# Mutating a nanobody against a Paenibacillus glycoside hydrolase-like protein

The target was an Rv2525c-like glycoside hydrolase-like domain-containing protein from Paenibacillus, or possibly one domain of it.

Target sequence: MAAGVSTGIRVNTTTKASCMVSSGLTFVGRYYKPSVAGSYEDRLQKPEAQTISNAGMSIFSIYQYDARSTASFTSAQAHTDGATAVNQAVAAGQPTGTAIYFAVDYDATASDLSNIIVPYFKIVKTYLDSYGYQLGVYGGYRTTITVGAAIPSIYRFQTDSWSNGQADPSRRLYQYTHNTAICSSTMDKVESIGSFGGWKL

Starting nanobody, numbered sequentially rather than by an antibody scheme: EVQLVESGGGLVQPGRSLTLSCAASGFTYSIFYAGWYRQAPGKQRELVAAIIGTITIFADSVKGRFTISRDNAKNSIYLQMNSLRPEDTALYYCAALLDGDTYHYWGQGTQVTVSS

The predicted pose of the binder on its target:
Amino acid sequence: MAAGVSTGIRVNTTTKASCMVSSGLTFVGRYYKPSVAGSYEDRLQKPEAQTISNAGMSIFSIYQYDARSTASFTSAQAHTDGATAVNQAVAAGQPTGTAIYFAVDYDATASDLSNIIVPYFKIVKTYLDSYGYQLGVYGGYRTTITVGAAIPSIYRFQTDSWSNGQADPSRRLYQYTHNTAICSSTMDKVESIGSFGGWKL
Amino acid sequence: EVQLVESGGGLVQPGRSLTLSCAASGFTYSIFYAGWYRQAPGKQRELVAAIIGTITIFADSVKGRFTISRDNAKNSIYLQMNSLRPEDTALYYCAALLDGDTYHYWGQGTQVTVSS
């Protein structure tokens, strides 16, 4: 198991990246996002990816628009999100064969997962496959189990939120301790279990 | 200013064909993704067909009847619609995503009505 974080805040200085490495972090989750997102300018771009990589950390990529209700998981939105995520991954220099995670940022019901969210992920997978990227899912226990059953190849990034103490045995990333100040930035702590589709420049 | 302008819609009988065109202007050679969407009254917008890289994507309801193509020299995206059915009746929109940008541009739409 290795220690890392996820954060919406850029790691775009050598001072911050070095602080994170000195704190024992070996990887960082960073976001792709659509232009309508309120923090769009903080999305992962190639100069930041280079700064993180030069410090010796790996990156895992997360796409998130809103992802807090079923309205975020329509079939039309899946096509938009898939295309946007791939476009930003190419621009950031993300290598093929590595993962892009898509967030389910709420306590989705079994019905929402089966009828709406799994179909969304299947569409997004088509876009990632076209550019050689692997697909991941972020969510609570029920989400990673349900989406993982439907798409067995998917990387699973489980949060302790909404999980009621349960852990997906196939998880590759596990988010715990939320909103912690690390190196003067708010971050969520993440641990890895085996390969998680991370990358470097 | 980026603009997408659809044309080629109209009223047609079932079983007939239409070609929709989407003329893109305000840029050249920067389209990463292009697609056709449709929306019938009271329904959610749905994908009809898209091109990303070398891959084409189709809604199940149009597979085998519709084709999509792109002419980079003319900055145009075409939807060939064959064997049209009444359920294909909708406002058809062109969409495009530029290289390195997350913003999707949309046209104003062209109406396709299939009825006898």

Every structure and binding outcome here came from computation, not measurement.

## Mutant 1: F32H and D99N

In the starting design, which served as the baseline, Phe32 of CDR1 rested against the target's Val86, Asn87 and Tyr131, while Asp99 of CDR3 only grazed Asn87. Put simply, F32H with D99N was predicted to make the binder stick far less tightly.

The mutant could not be placed reliably on the target. A smaller, more polar histidine may have suited the hydrophobic patch poorly, but the two mutations were not tested separately.

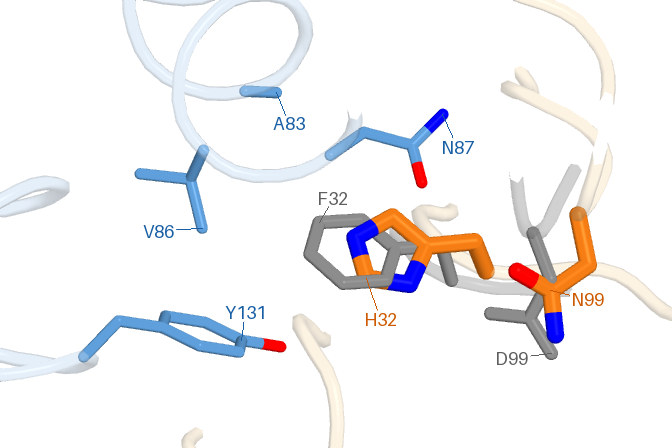
The F32H and D99N mutant, with old side chains in gray, new ones in orange, and target residues Ala83, Val86, Asn87 and Tyr131 in blue. Each close-up shows one of several predicted models, with close polar atoms joined by dashes; the text follows the consensus of the predictions, so the two can differ.

## Mutant 2: I52R

Ile52 of CDR2 lay against the target's Ala83, Tyr127 and Tyr131, all on helices. Compared with the baseline, the binder carrying I52R showed a large loss of predicted affinity.

No dependable pose emerged. Burying a charge means stripping away its water, and this largely nonpolar surface probably offered arginine little in return.

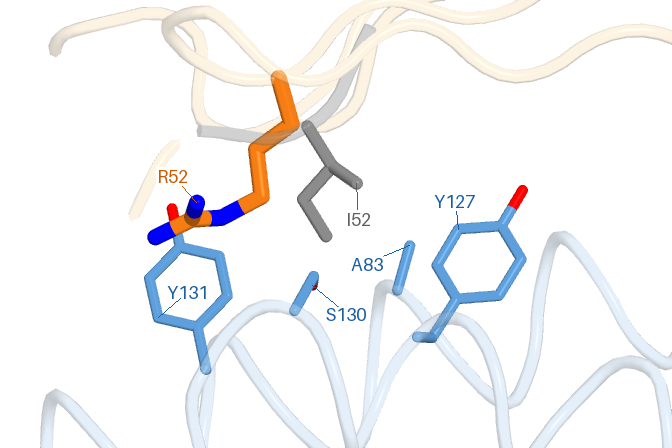
I52R laid onto the baseline pose, beside target residues Ala83, Tyr127, Ser130 and Tyr131.

## Mutant 3: G53R

G53R put a long, charged side chain on CDR2, where Gly53 had only brushed the target's Tyr131. The computed verdict on binding was roughly steady, and the baseline kept its glycine.

Arg53 hydrogen-bonded to the target's Asn87 and leaned on Tyr131. The pose shifted, giving the binder's Phe32, Ile52 and Ile55 new contacts, but Phe32 left the target's Val86 and Tyr131, and framework Tyr37 left the target's Ala76. Gains and losses plausibly cancelled.

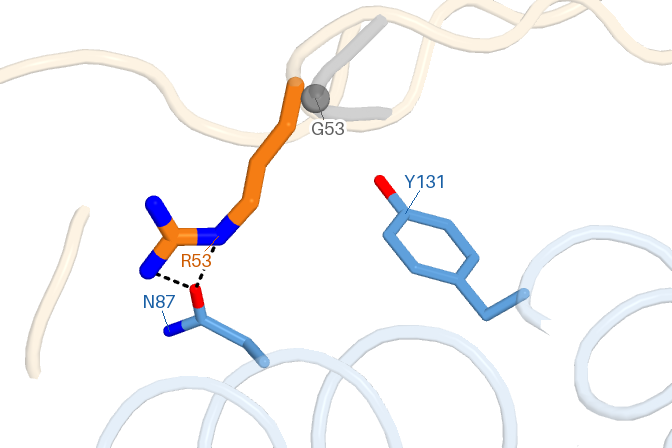
G53R with the old binder laid onto the new pose, beside target residues Asn87 and Tyr131.

## Mutant 4: I52E and L97P

This mutant replaced the binder's Ile52, which met the target's Ala83, Tyr127 and Tyr131, and Leu97 of CDR3, which met Ala83 and Asn87. The pair amounted to a large downgrade to predicted binding.

The modelled complex was too uncertain to interpret. Glutamate may have brought charge into a nonpolar site, and proline may have distorted CDR3 by restricting its backbone. Either could have been enough.

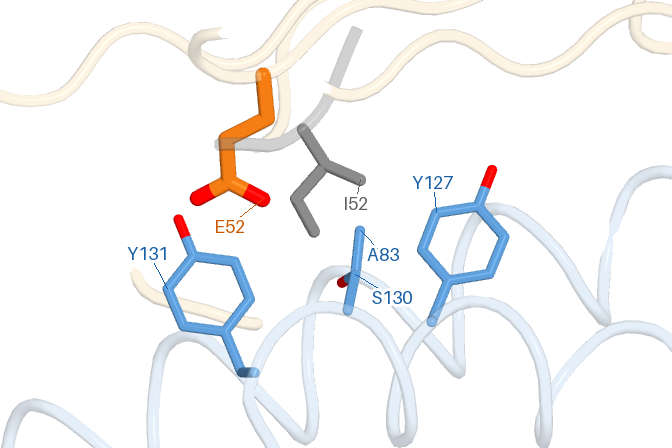
I52E laid onto the baseline pose, near target residues Ala83, Tyr127, Ser130 and Tyr131.

## Mutant 5: Y33N and L97I

Tyr33 of CDR1 pressed against the target's Ala83 and Tyr127 and hydrogen-bonded to the latter. The binder's Leu97 touched Ala83 and Asn87 on the target. In plain terms, Y33N with L97I was expected to loosen binding greatly.

There was no trustworthy pose. Losing the aromatic ring seemed the bigger chemical change, although isoleucine branches nearer the backbone than leucine and might also have fitted badly.

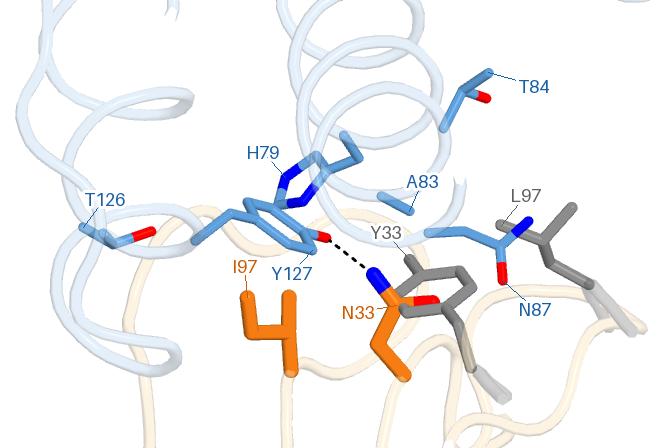
Y33N and L97I, with target residues including Ala83, Asn87 and Tyr127.

## Mutant 6: L97Y and D101N

Both mutations fell in CDR3, where Leu97 contacted the target's Ala83 and Asn87, and Asp101 hydrogen-bonded through its backbone to that same asparagine. Relative to the baseline, the binder carrying L97Y and D101N lost predicted affinity.

Its placement was uncertain. Asparagine could in principle have kept the backbone bond, so crowding by tyrosine was a reasonable suspect, though the lost charge may also have mattered.

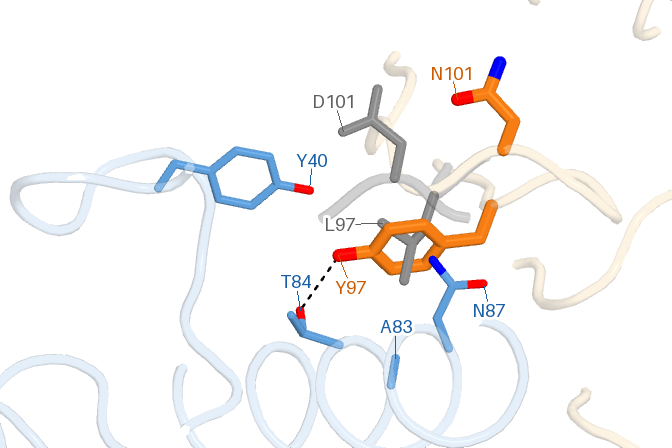
L97Y and D101N, with target residues Tyr40, Ala83, Thr84 and Asn87.

## Mutant 7: Y33A

Y33A trimmed the binder's Tyr33 to a methyl side chain, removing the ring that met the target's Ala83 and Tyr127 along with its hydroxyl. The verdict on modelled binding was much worse.

No reliable complex was obtained. Because this mutation came alone, it suggested that the tyrosine's packing, its hydrogen bond or both helped anchor the binder.

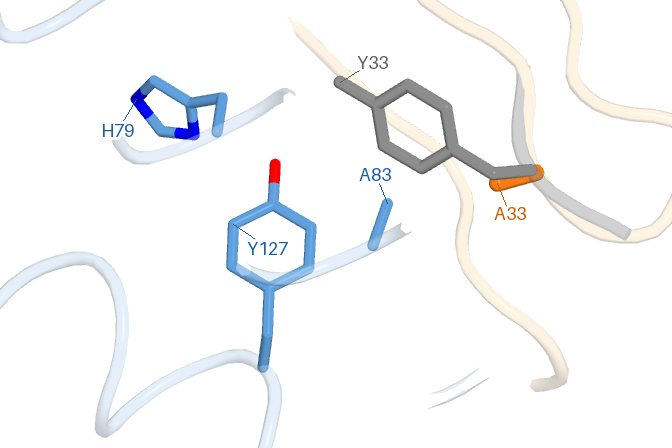
Y33A laid onto the baseline pose, near target residues His79, Ala83 and Tyr127.

## Mutant 8: T102A

Thr102 of CDR3 hydrogen-bonded to the target's Tyr40 and sat against both Tyr40 and Gln88. T102A proved a large upgrade to predicted binding and became the baseline.

Ala102 stayed on the target's Tyr40 and now met Pro34 and Ser35 in place of Gln88. Perhaps threonine's hydroxyl had cost more to remove from water than its hydrogen bond repaid, and a nonpolar side chain settled more easily.

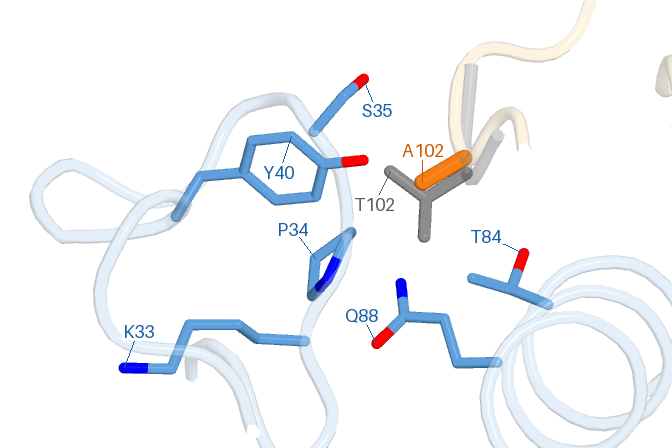
T102A, with target residues including Pro34, Ser35, Tyr40 and Gln88.

## Mutant 9: I52F and H104F

The binder's Ile52 touched the target's Ala83, Tyr127 and Tyr131. His104 of CDR3 lay on the target's Thr80, hydrogen-bonding to its backbone and to Thr84. Put simply, I52F with H104F was predicted to make the binder stick more tightly, and both joined T102A in the baseline.

Phe52 covered the target's Tyr127, Ser130 and Tyr131, while Phe104 covered Thr80 and Ala83. Framework Trp106 also reached Thr80, though the binder's Ile57 and Ala102 lost the target's Thr126 and Pro34, respectively. Broader nonpolar packing probably outweighed the lost hydrogen bonds, but neither mutation could be credited alone.

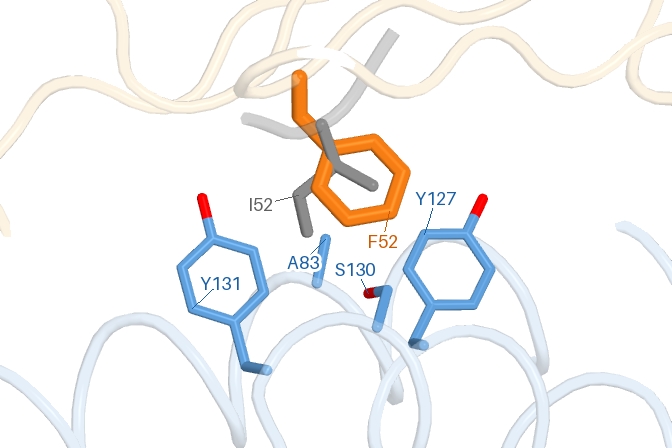
I52F, with target residues Ala83, Tyr127, Ser130 and Tyr131.

## Mutant 10: D101L and F104A

In CDR3, the backbone of Asp101 bonded to the target's Asn87, and Phe104 rested on the target's Thr80 and Ala83. Against the baseline, the binder carrying D101L and F104A showed a large drop in computed affinity.

Leu101 scarcely reached Asn87, and Ala104 made no consistent contact. Hydrogen bonds from the binder's Tyr33 and Leu98 to the target's Tyr127 and Asn87 vanished, as did the contact of framework Tyr37 with the target's His79. One or both mutations apparently loosened the wider interface.

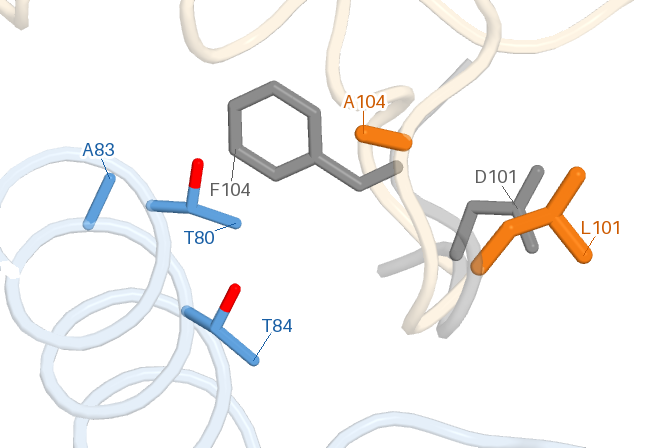
The F104A and D101L mutant, with target residues Thr80, Ala83 and Thr84.

## Mutant 11: I55N and A102V

Ile55 of CDR2 touched the target's Ser130, and Ala102 of CDR3 touched the target's Tyr40. The predicted verdict for I55N with A102V was essentially unchanged binding, so neither was carried forward.

Asn55 only skimmed the target's Ser130 and Tyr131. Val102 met the target's Ser35, Tyr40 and Arg43, its backbone hydrogen-bonding to Ser35, and the binder's Tyr103 gained a hydrogen bond to Tyr40. These gains may have offset a loss in CDR2, or both mutations may have been neutral.

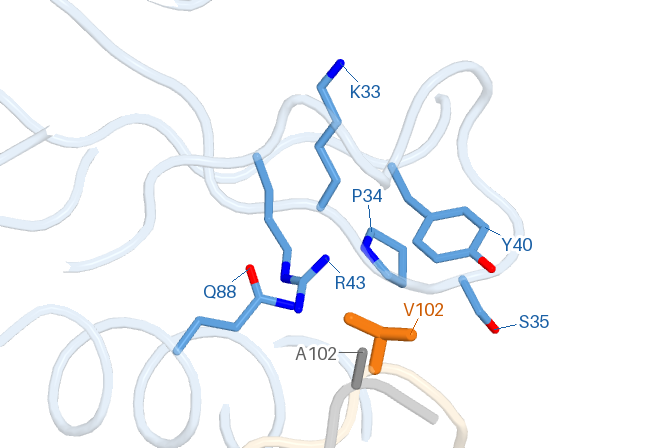
A102V, with target residues including Ser35, Tyr40 and Arg43.

## Mutant 12: L97K

L97K placed a positive charge where the binder's Leu97 had nestled against the target's Ala83 and Asn87. It was a large downgrade to modelled binding.

The mutant found no convincing pose. Lysine's charge was probably hard to accommodate here, and its unbranched chain may have filled the space less well.

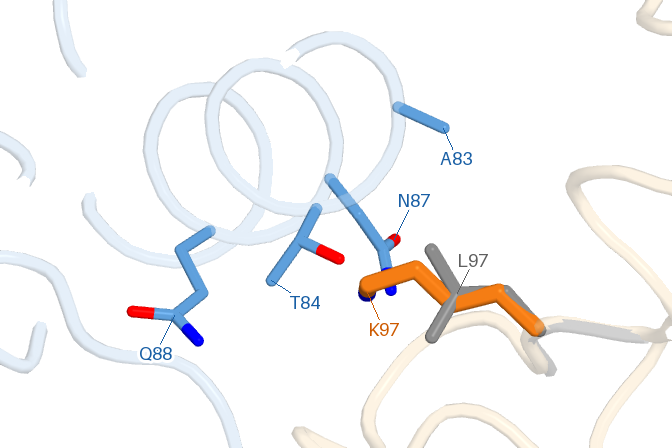
L97K laid onto the baseline pose, near target residues Ala83, Thr84, Asn87 and Gln88.

## Mutant 13: Y33L

The binder's Tyr33 still lay against the target's Ala83 and Tyr127, with a hydrogen bond to the latter. Y33L substituted a sizeable aliphatic side chain. Simply stated, it was predicted to make the binder stick less tightly.

Leu33 made only glancing contact with those two residues, and framework Tyr37 and Trp106 lost the target's His79 and Thr80. Hydrophobicity alone seemed unable to replace tyrosine's reach and hydroxyl.

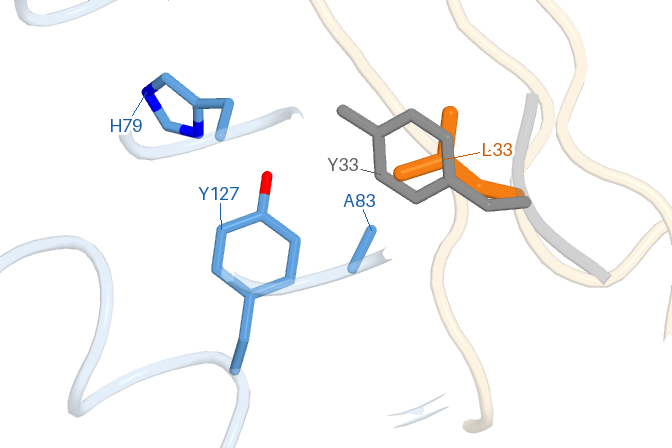
Y33L, with target residues His79, Ala83 and Tyr127.

## Mutant 14: F104W

F104W enlarged the CDR3 ring that rested on the target's Thr80 and Ala83. Compared with the baseline, this binder showed little change in predicted affinity, and Phe104 stayed.

Trp104 kept both contacts and added a hydrogen bond to the target's Thr84. Either ring apparently supplied the useful packing, while the new bond may merely have replaced one with water.

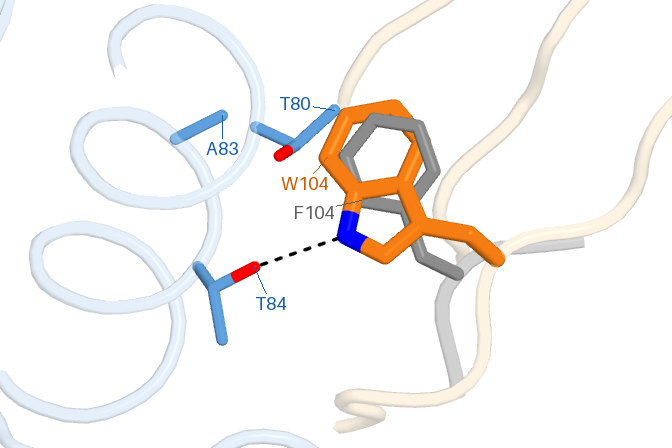
F104W, with target residues Thr80, Ala83 and Thr84.

## Mutant 15: Y33V

Y33V put a short, branched side chain in place of the binder's Tyr33, the partner of the target's Ala83 and Tyr127. The computed verdict was much weaker binding, leaving the baseline unchanged.

Val33 reached only Ala83, and framework Tyr37 and Trp106 again lost the target's His79 and Thr80. Valine, like alanine, was probably too short to engage Tyr127, which leucine had at least grazed.

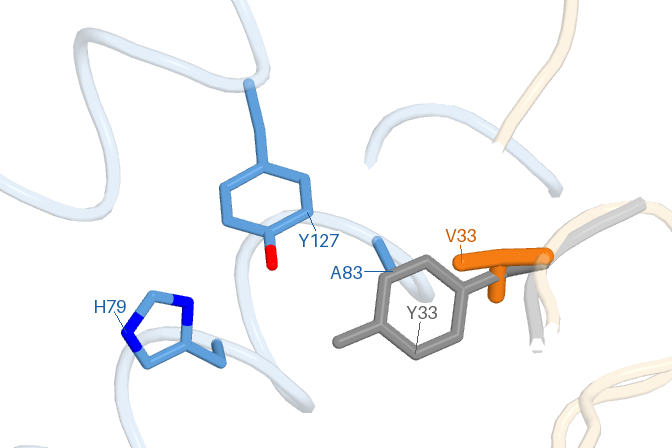
Y33V, with target residues His79, Ala83 and Tyr127.

## The final design and what the predictions favored

The best design was mutant 9, carrying I52F, T102A and H104F. It had a confidently modelled interface and was predicted to bind far better than the start.

Final sequence: EVQLVESGGGLVQPGRSLTLSCAASGFTYSIFYAGWYRQAPGKQRELVAAIFGTITIFADSVKGRFTISRDNAKNSIYLQMNSLRPEDTALYYCAALLDGDAYFYWGQGTQVTVSS

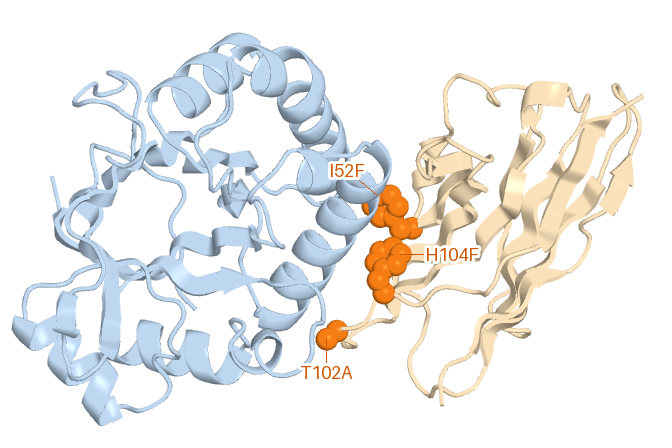
The final complex, with the target in pale blue, the binder in pale orange, and the side chains from I52F, T102A and H104F as orange spheres.

The predictions favored a binder that covered the target's helical surface around Thr80, Ala83, Asn87, Tyr127 and Tyr131 with aromatic and nonpolar side chains. The clearest preference was for tyrosine at binder position 33, where every replacement fared worse. Phenylalanines at 52 and 104 helped as a pair, and tryptophan served about equally at 104. Leucine remained the best choice at 97, and Phe32 looked worth keeping, although it was never changed alone.

In CDR3, the predictions preferred alanine to threonine at 102, beside the target's Tyr40, and tolerated valine in a double mutant. The final design also kept backbone hydrogen bonds from Leu98 and Asp101 to the target's Asn87.

The predictions argued against charge at binder positions 52 and 97, smaller side chains at 33 and, less certainly, removing the ring at 104. Extra hydrogen bonds were a poor guide: several mutants gained them without improving, while both predicted improvements gave some up.